The starting design was a 63-residue minibinder that laid two helices and their connecting loop against the target, a transglycosylase SLT domain-containing protein from Bacillaceae. All structures and outcomes here were computed, and none was tested experimentally.

Target sequence: MVYELLKTETGGTFDPESVGPKTQYGQAYGLAQFMKNTAPWIADMAELPYTDELLYDPLYSIELSVHYLNFLYSQYKDWDYALTAYHRGMGGLETYITRNGHAMSEYATTIQERATEFDGIAFVD

Starting design: MKNLENLSYKELVRYFIELLGRRVDADIKKNGGKFSEKELRRILRRFRREFDKAVAEHRRRNQ

This is the structural model for those sequences.
């Protein structure tokens, strides 16, 4: 799931210096595509240091994304909700549900489908 | 561990991202769809150490 999320966020490049398009809500930064207005709060909750430059560190980005997913799942108890909120924000999730009657965005369903395809793969150490 | 000597820096980063992401996913599956925050911090500390070591060795080979 985490692997497939990062693949989706970077378009398969896994570029830790990736910067998303400019929107009315700002830009997404780094491997995990965090917004600078969201990431400091997540870092504080996770008891991690924060600077804007850390969003370009690949291991920091993974750590922050996992903490955020854990928080989102703890709120909703459902991966469709959590992943859709990761993509659109928690406010964007509410809007999505209002408009569509469910939280099963293409982002959330695609990531979960691809992650299921890799369930039988174990890391050999 | 796979042979890391022939990887470019970008390939090394991608290898560690894949390895860490799959390790975390396996841990979530084992714990019934939940994170243990203690286990997550433990996994990340180990991977950060291994990643920093691999990057330092890669730099040494390319001087």

On the binder's first helix, Ile17 sat against target Phe14, Leu31 and Ile62, while Asp25 hydrogen-bonded to the target's N-terminal backbone. Loop residue Phe35 rested on target Val66, Leu69 and Asn70. The second helix ran along target His67, Glu63 and Leu59, and its Arg48 formed a salt bridge with target Asp57.

The first mutant, R14V, ranked level with the starting design, which remained the running best. Valine on the first helix lay against target Phe14 as arginine had, suggesting that this contact needed neither a long side chain nor a charge.

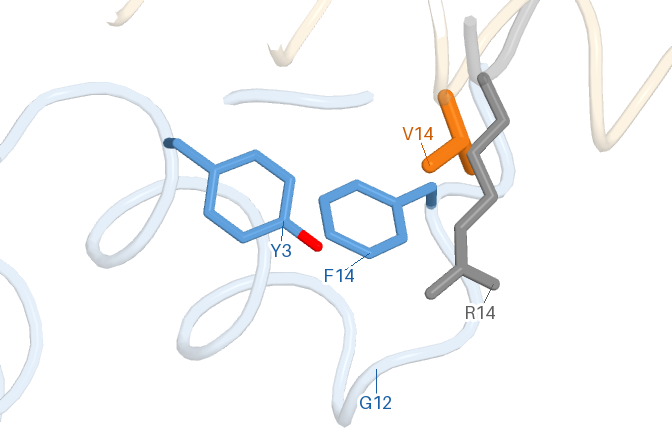
R14V beside target Tyr3, Gly12 and Phe14, with the old side chain gray, the new one orange and target residues blue. Here and below, any dashes link polar atoms that lie close in one sampled model; the description keeps to bonds found in a majority of the models.

L44M/F51Y outperformed the starting design in silico and became the running best. On the second helix, Met44 kept leucine's contact with target Glu63 and also reached Leu59, which Tyr51 touched as phenylalanine had. Binder Lys34 also picked up target Tyr73. Flexible methionine may have fitted this surface better, but neither substitution was tested alone.

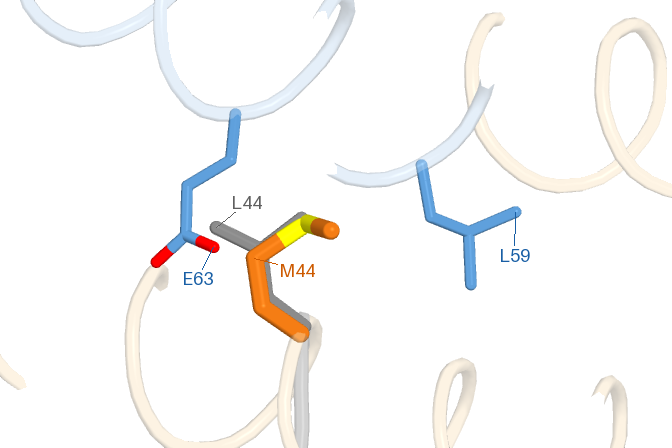
L44M with target Leu59 and Glu63.

R23Y/K29I left the ranking essentially unchanged and was not kept. On the first helix, Tyr23 settled against target Phe123 and Ile29 against Asp119, residues that the old side chains had only grazed. Meanwhile, binder Arg41 lost its hydrogen bond to the backbone of target Ala46.

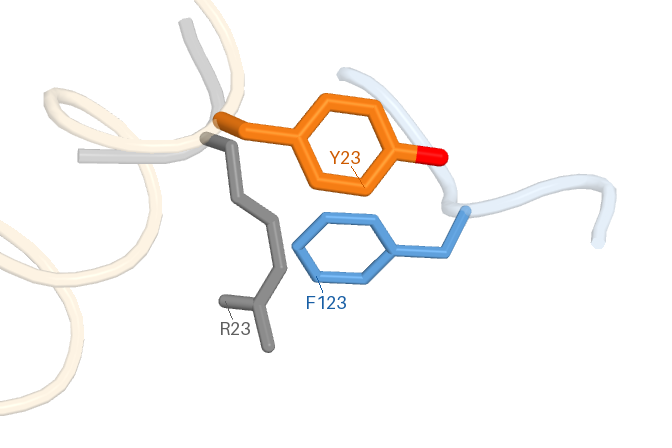
R23Y next to target Phe123.

R48E brought a large predicted loss. Arginine had paired with target Asp57 and lain along Leu59, whereas glutamate lost the salt bridge and hardly reached the leucine. The backbone hydrogen bond from binder Gly33 to target Trp79 also disappeared. The likely cause was an attraction between opposite charges turning into repulsion.

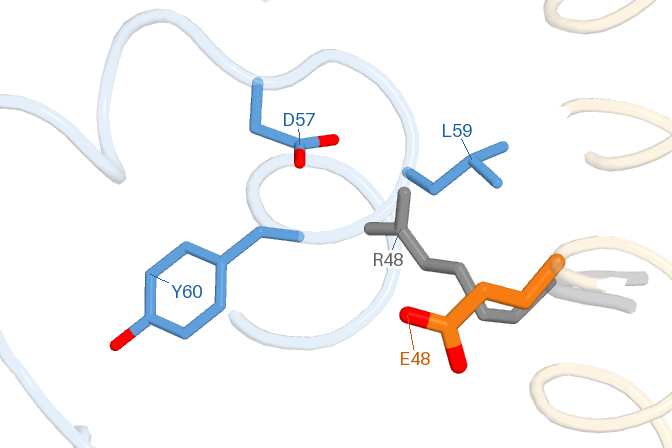
R48E with target Asp57, Leu59 and Tyr60.

D25W/K29N ranked lower than the running best. Binder Asp25 had hydrogen-bonded to the backbone of target Met1, Val2 and Tyr3, a natural role for a carboxylate at the start of a helix. Tryptophan gave up those bonds, although it touched Met1 and bonded to target Asp119, and Asn29 found no lasting partner. The binder's loop also lost contacts with target Trp79 and Tyr73, so the damage may have had several sources.

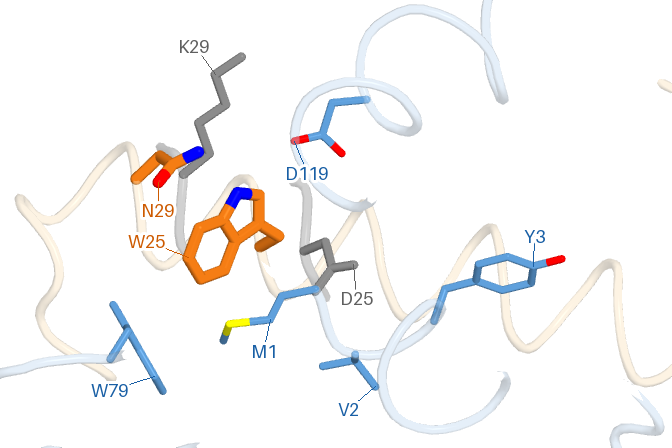
D25W/K29N among target Met1, Val2, Tyr3, Trp79 and Asp119.

L20F/M44S/R48M underperformed badly in silico, and the binder could not be placed reliably. The original residues had supplied packing against target Ile62, Leu59 and Glu63, along with the Asp57 salt bridge. Removing the positive charge was a plausible cause, but a bulkier residue at 20 or a small polar one at 44 could also have contributed.

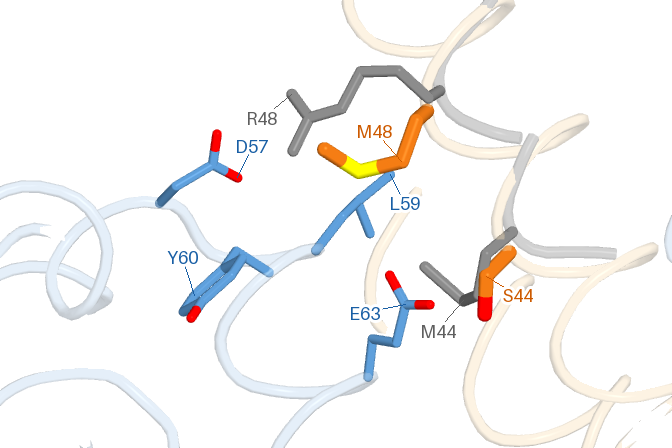
M44S/R48M with target Asp57, Leu59, Tyr60 and Glu63.

L40R/R48E ranked far lower, with no trustworthy arrangement of the complex. It repeated the charge reversal that had been costly alone and put a charged group where binder Leu40 had covered target Val66 and His67. Any separate effect of Arg40 could not be judged.

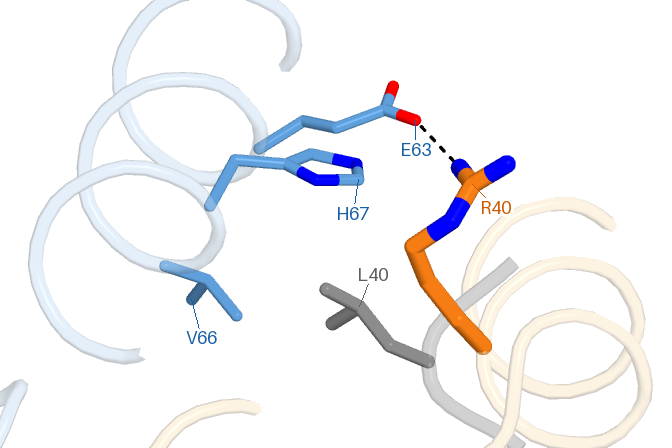
L40R beside target Glu63, Val66 and His67.

R14Y/M44R produced a steep predicted loss and left the binder's position uncertain. Binder Arg14 had leaned on target Phe14, and Met44 on Leu59 and Glu63. Since position 14 had tolerated valine, burying a charge at 44 seemed the likelier problem, though the tyrosine ring could not be ruled out.

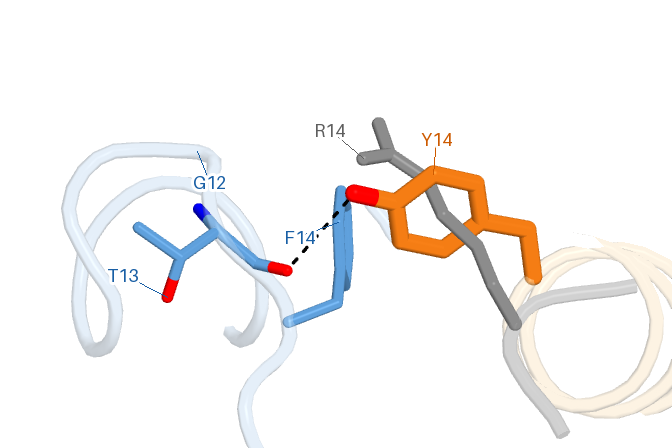
R14Y near target Gly12, Thr13 and Phe14.

E18R/R22E/I28T ranked about even with the running best and was set aside. Along the first helix, Arg18 added a hydrogen bond to target Tyr3 and contact with Phe123, while Glu22 gave up arginine's packing against target Phe118 and Thr28 lost isoleucine's faint contacts. New hydrogen bonds also appeared to target Thr13 and Asn70. The gains and losses may have cancelled.

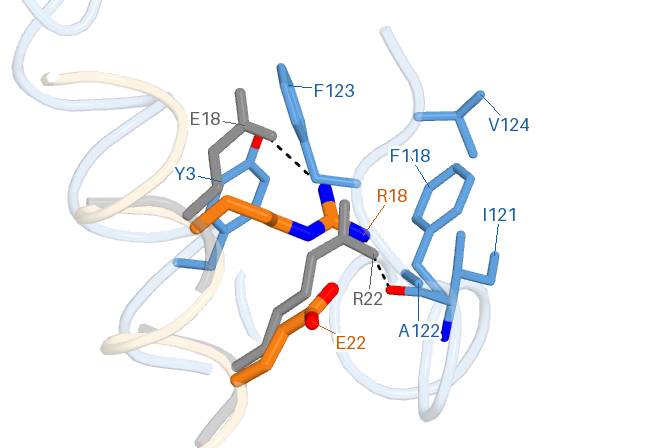
E18R/R22E with target Tyr3, Phe118, Ile121, Ala122, Phe123 and Val124.

K34W made no appreciable difference in silico and was not carried forward. Tryptophan in the binder's loop met target Tyr73 just as lysine had, so the large ring apparently offered no advantage over lysine's hydrocarbon stem.

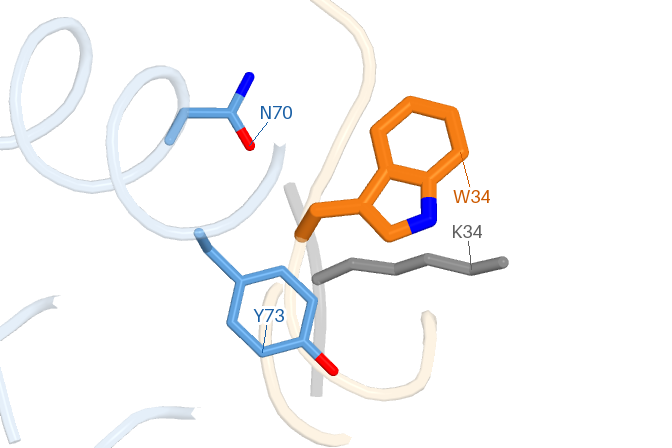
K34W beside target Asn70 and Tyr73.

I17M underperformed the running best in silico. Methionine kept this first-helix position in touch with target Leu31, Pro58 and Ile62, but traded Phe14 for Leu59. Both side chains are hydrophobic, which suggests that this patch preferred the branched, less flexible shape of isoleucine.

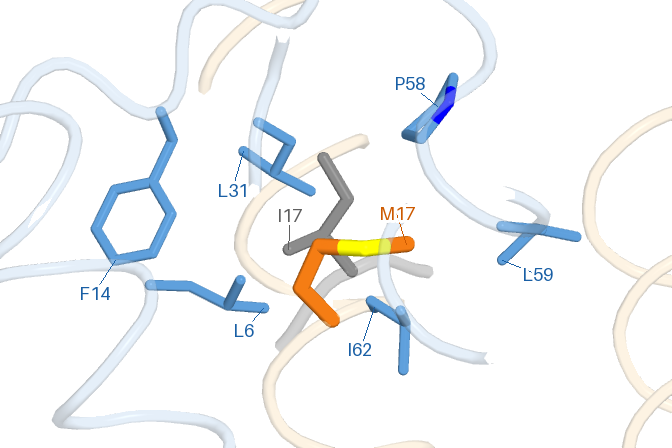
I17M among target Leu6, Phe14, Leu31, Pro58, Leu59 and Ile62.

M1A/G21R/L40F gave a predicted loss. Binder Arg21 reached target Tyr3 and Phe118 and formed a salt bridge with Asp119, Phe40 added target Glu63, and Ala1 lost only a marginal contact. However, the binder shifted, separating its Glu18, Arg22 and Val24 from target Tyr3, Phe118 and Val66, respectively. The larger side chains may have made their new contacts at the expense of the existing fit.

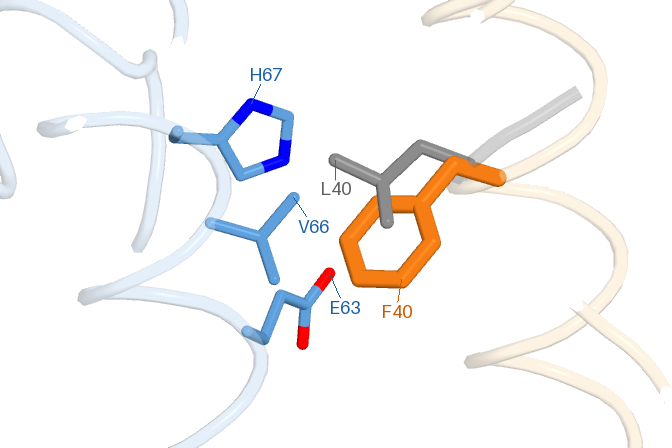
L40F with target Glu63, Val66 and His67.

M44I/R48D ranked far below the running best, and no dependable model of the complex emerged. Binder Met44 had covered target Leu59 and Glu63, and Arg48 had paired with Asp57. An aspartate facing that acidic residue was probably repelled, although branched isoleucine may also have fitted poorly at 44.

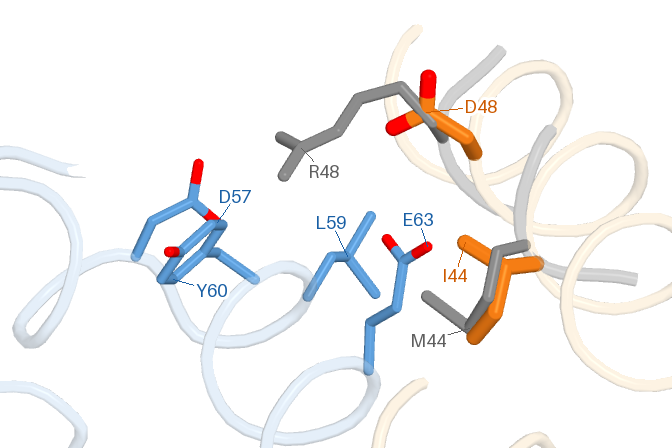
M44I/R48D with target Asp57, Leu59, Tyr60 and Glu63.

G21A ranked far higher and joined L44M/F51Y in the running best. Glycine had only skimmed target Val2 and Tyr3, whereas alanine's methyl group sat against Tyr3. Nearby, binder Arg22 gained a hydrogen bond to that tyrosine and Leu20 reached target Leu59, although the bond from binder Arg41 to target Ala46 was lost. Alanine probably filled a small gap, and its greater helix propensity may also have steadied the first helix.

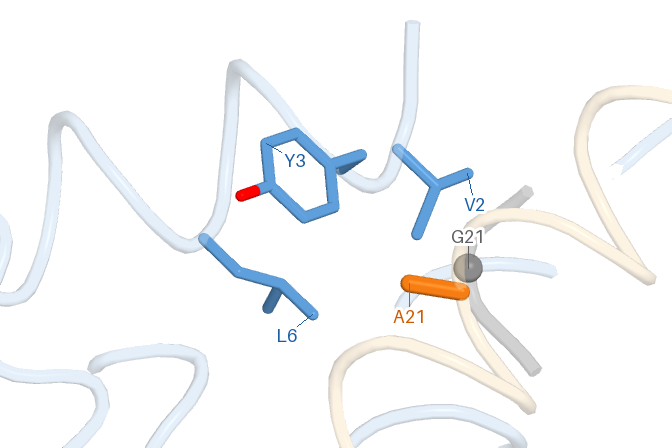
G21A beside target Val2, Tyr3 and Leu6.

V13I ranked on a par with the running best and was not retained. Valine on the first helix had only brushed target Pro16 and Pro58, while the longer isoleucine rested on Pro16. Elsewhere, binder Arg22 met target Phe123, and binder Arg46 formed a salt bridge with target Asp125. The contacts did not explain why these additions brought no benefit.

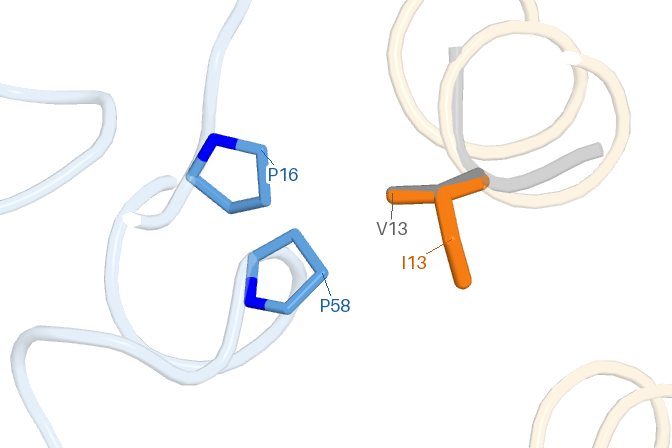
V13I with target Pro16 and Pro58.

L20A/I28F/L40V delivered a predicted gain and became the running best. Phe28 on the first helix lay against target Met1 and Trp79, whereas isoleucine had scarcely reached Met1 and Val2. The other two side chains shrank: Ala20 kept only faint contact with target Leu59 and Ile62, and Val40 held target Val66 but released His67. Binder Arg41 took up contact with that histidine and regained its bond to the target Ala46 backbone, while binder Met44 extended to target Ile62. The smaller residues may have let the second helix settle closer as the new ring covered more hydrophobic surface, but their contributions could not be separated.

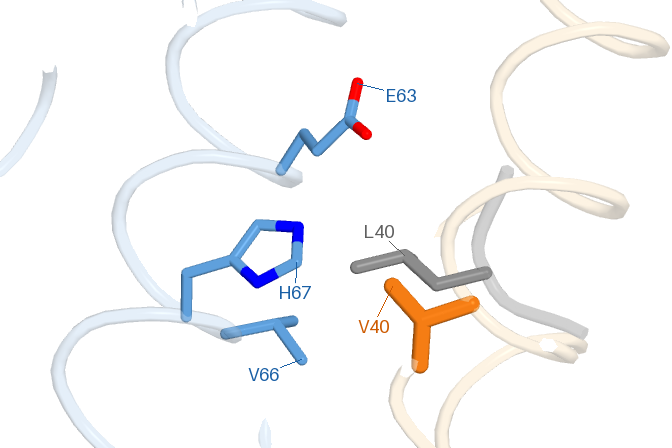
L40V with target Glu63, Val66 and His67.

This mutant was the best design overall. It carried L20A/G21A/I28F/L40V/L44M/F51Y, ranked far higher than the starting design and had a confidently predicted interface.

Final design: MKNLENLSYKELVRYFIELAARRVDADFKKNGGKFSEKEVRRIMRRFRREYDKAVAEHRRRNQ

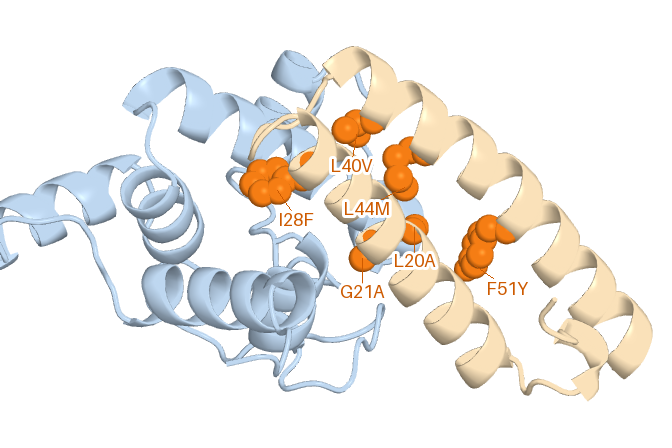
The whole final complex, with the target pale blue, the binder pale orange and side chains that differ from the start as orange spheres.

The predictions favored a binder with arginine at 48 facing target Asp57, branched isoleucine at 17 against target Phe14 and Leu31, and alanine at 21 tucked against target Tyr3. Each of those preferences was supported by a single substitution. Evidence from combined substitutions pointed, less directly, to aspartate at 25 for the target's N-terminal backbone, phenylalanine at 28 by target Met1 and Trp79, methionine at 44 and tyrosine at 51 along target Leu59, and compact hydrophobic residues at 20 and 40. Binder Phe35 made broad contact around target Val66 and Trp79 but was never varied, while positions 13, 14 and 34 each accepted a substitution with little effect. The clearest thing to avoid was a negative charge at 48. Methionine at 17 also ranked lower, as did mutants that included bulky residues at 20, 21, 25 or 40, or polar ones at 44.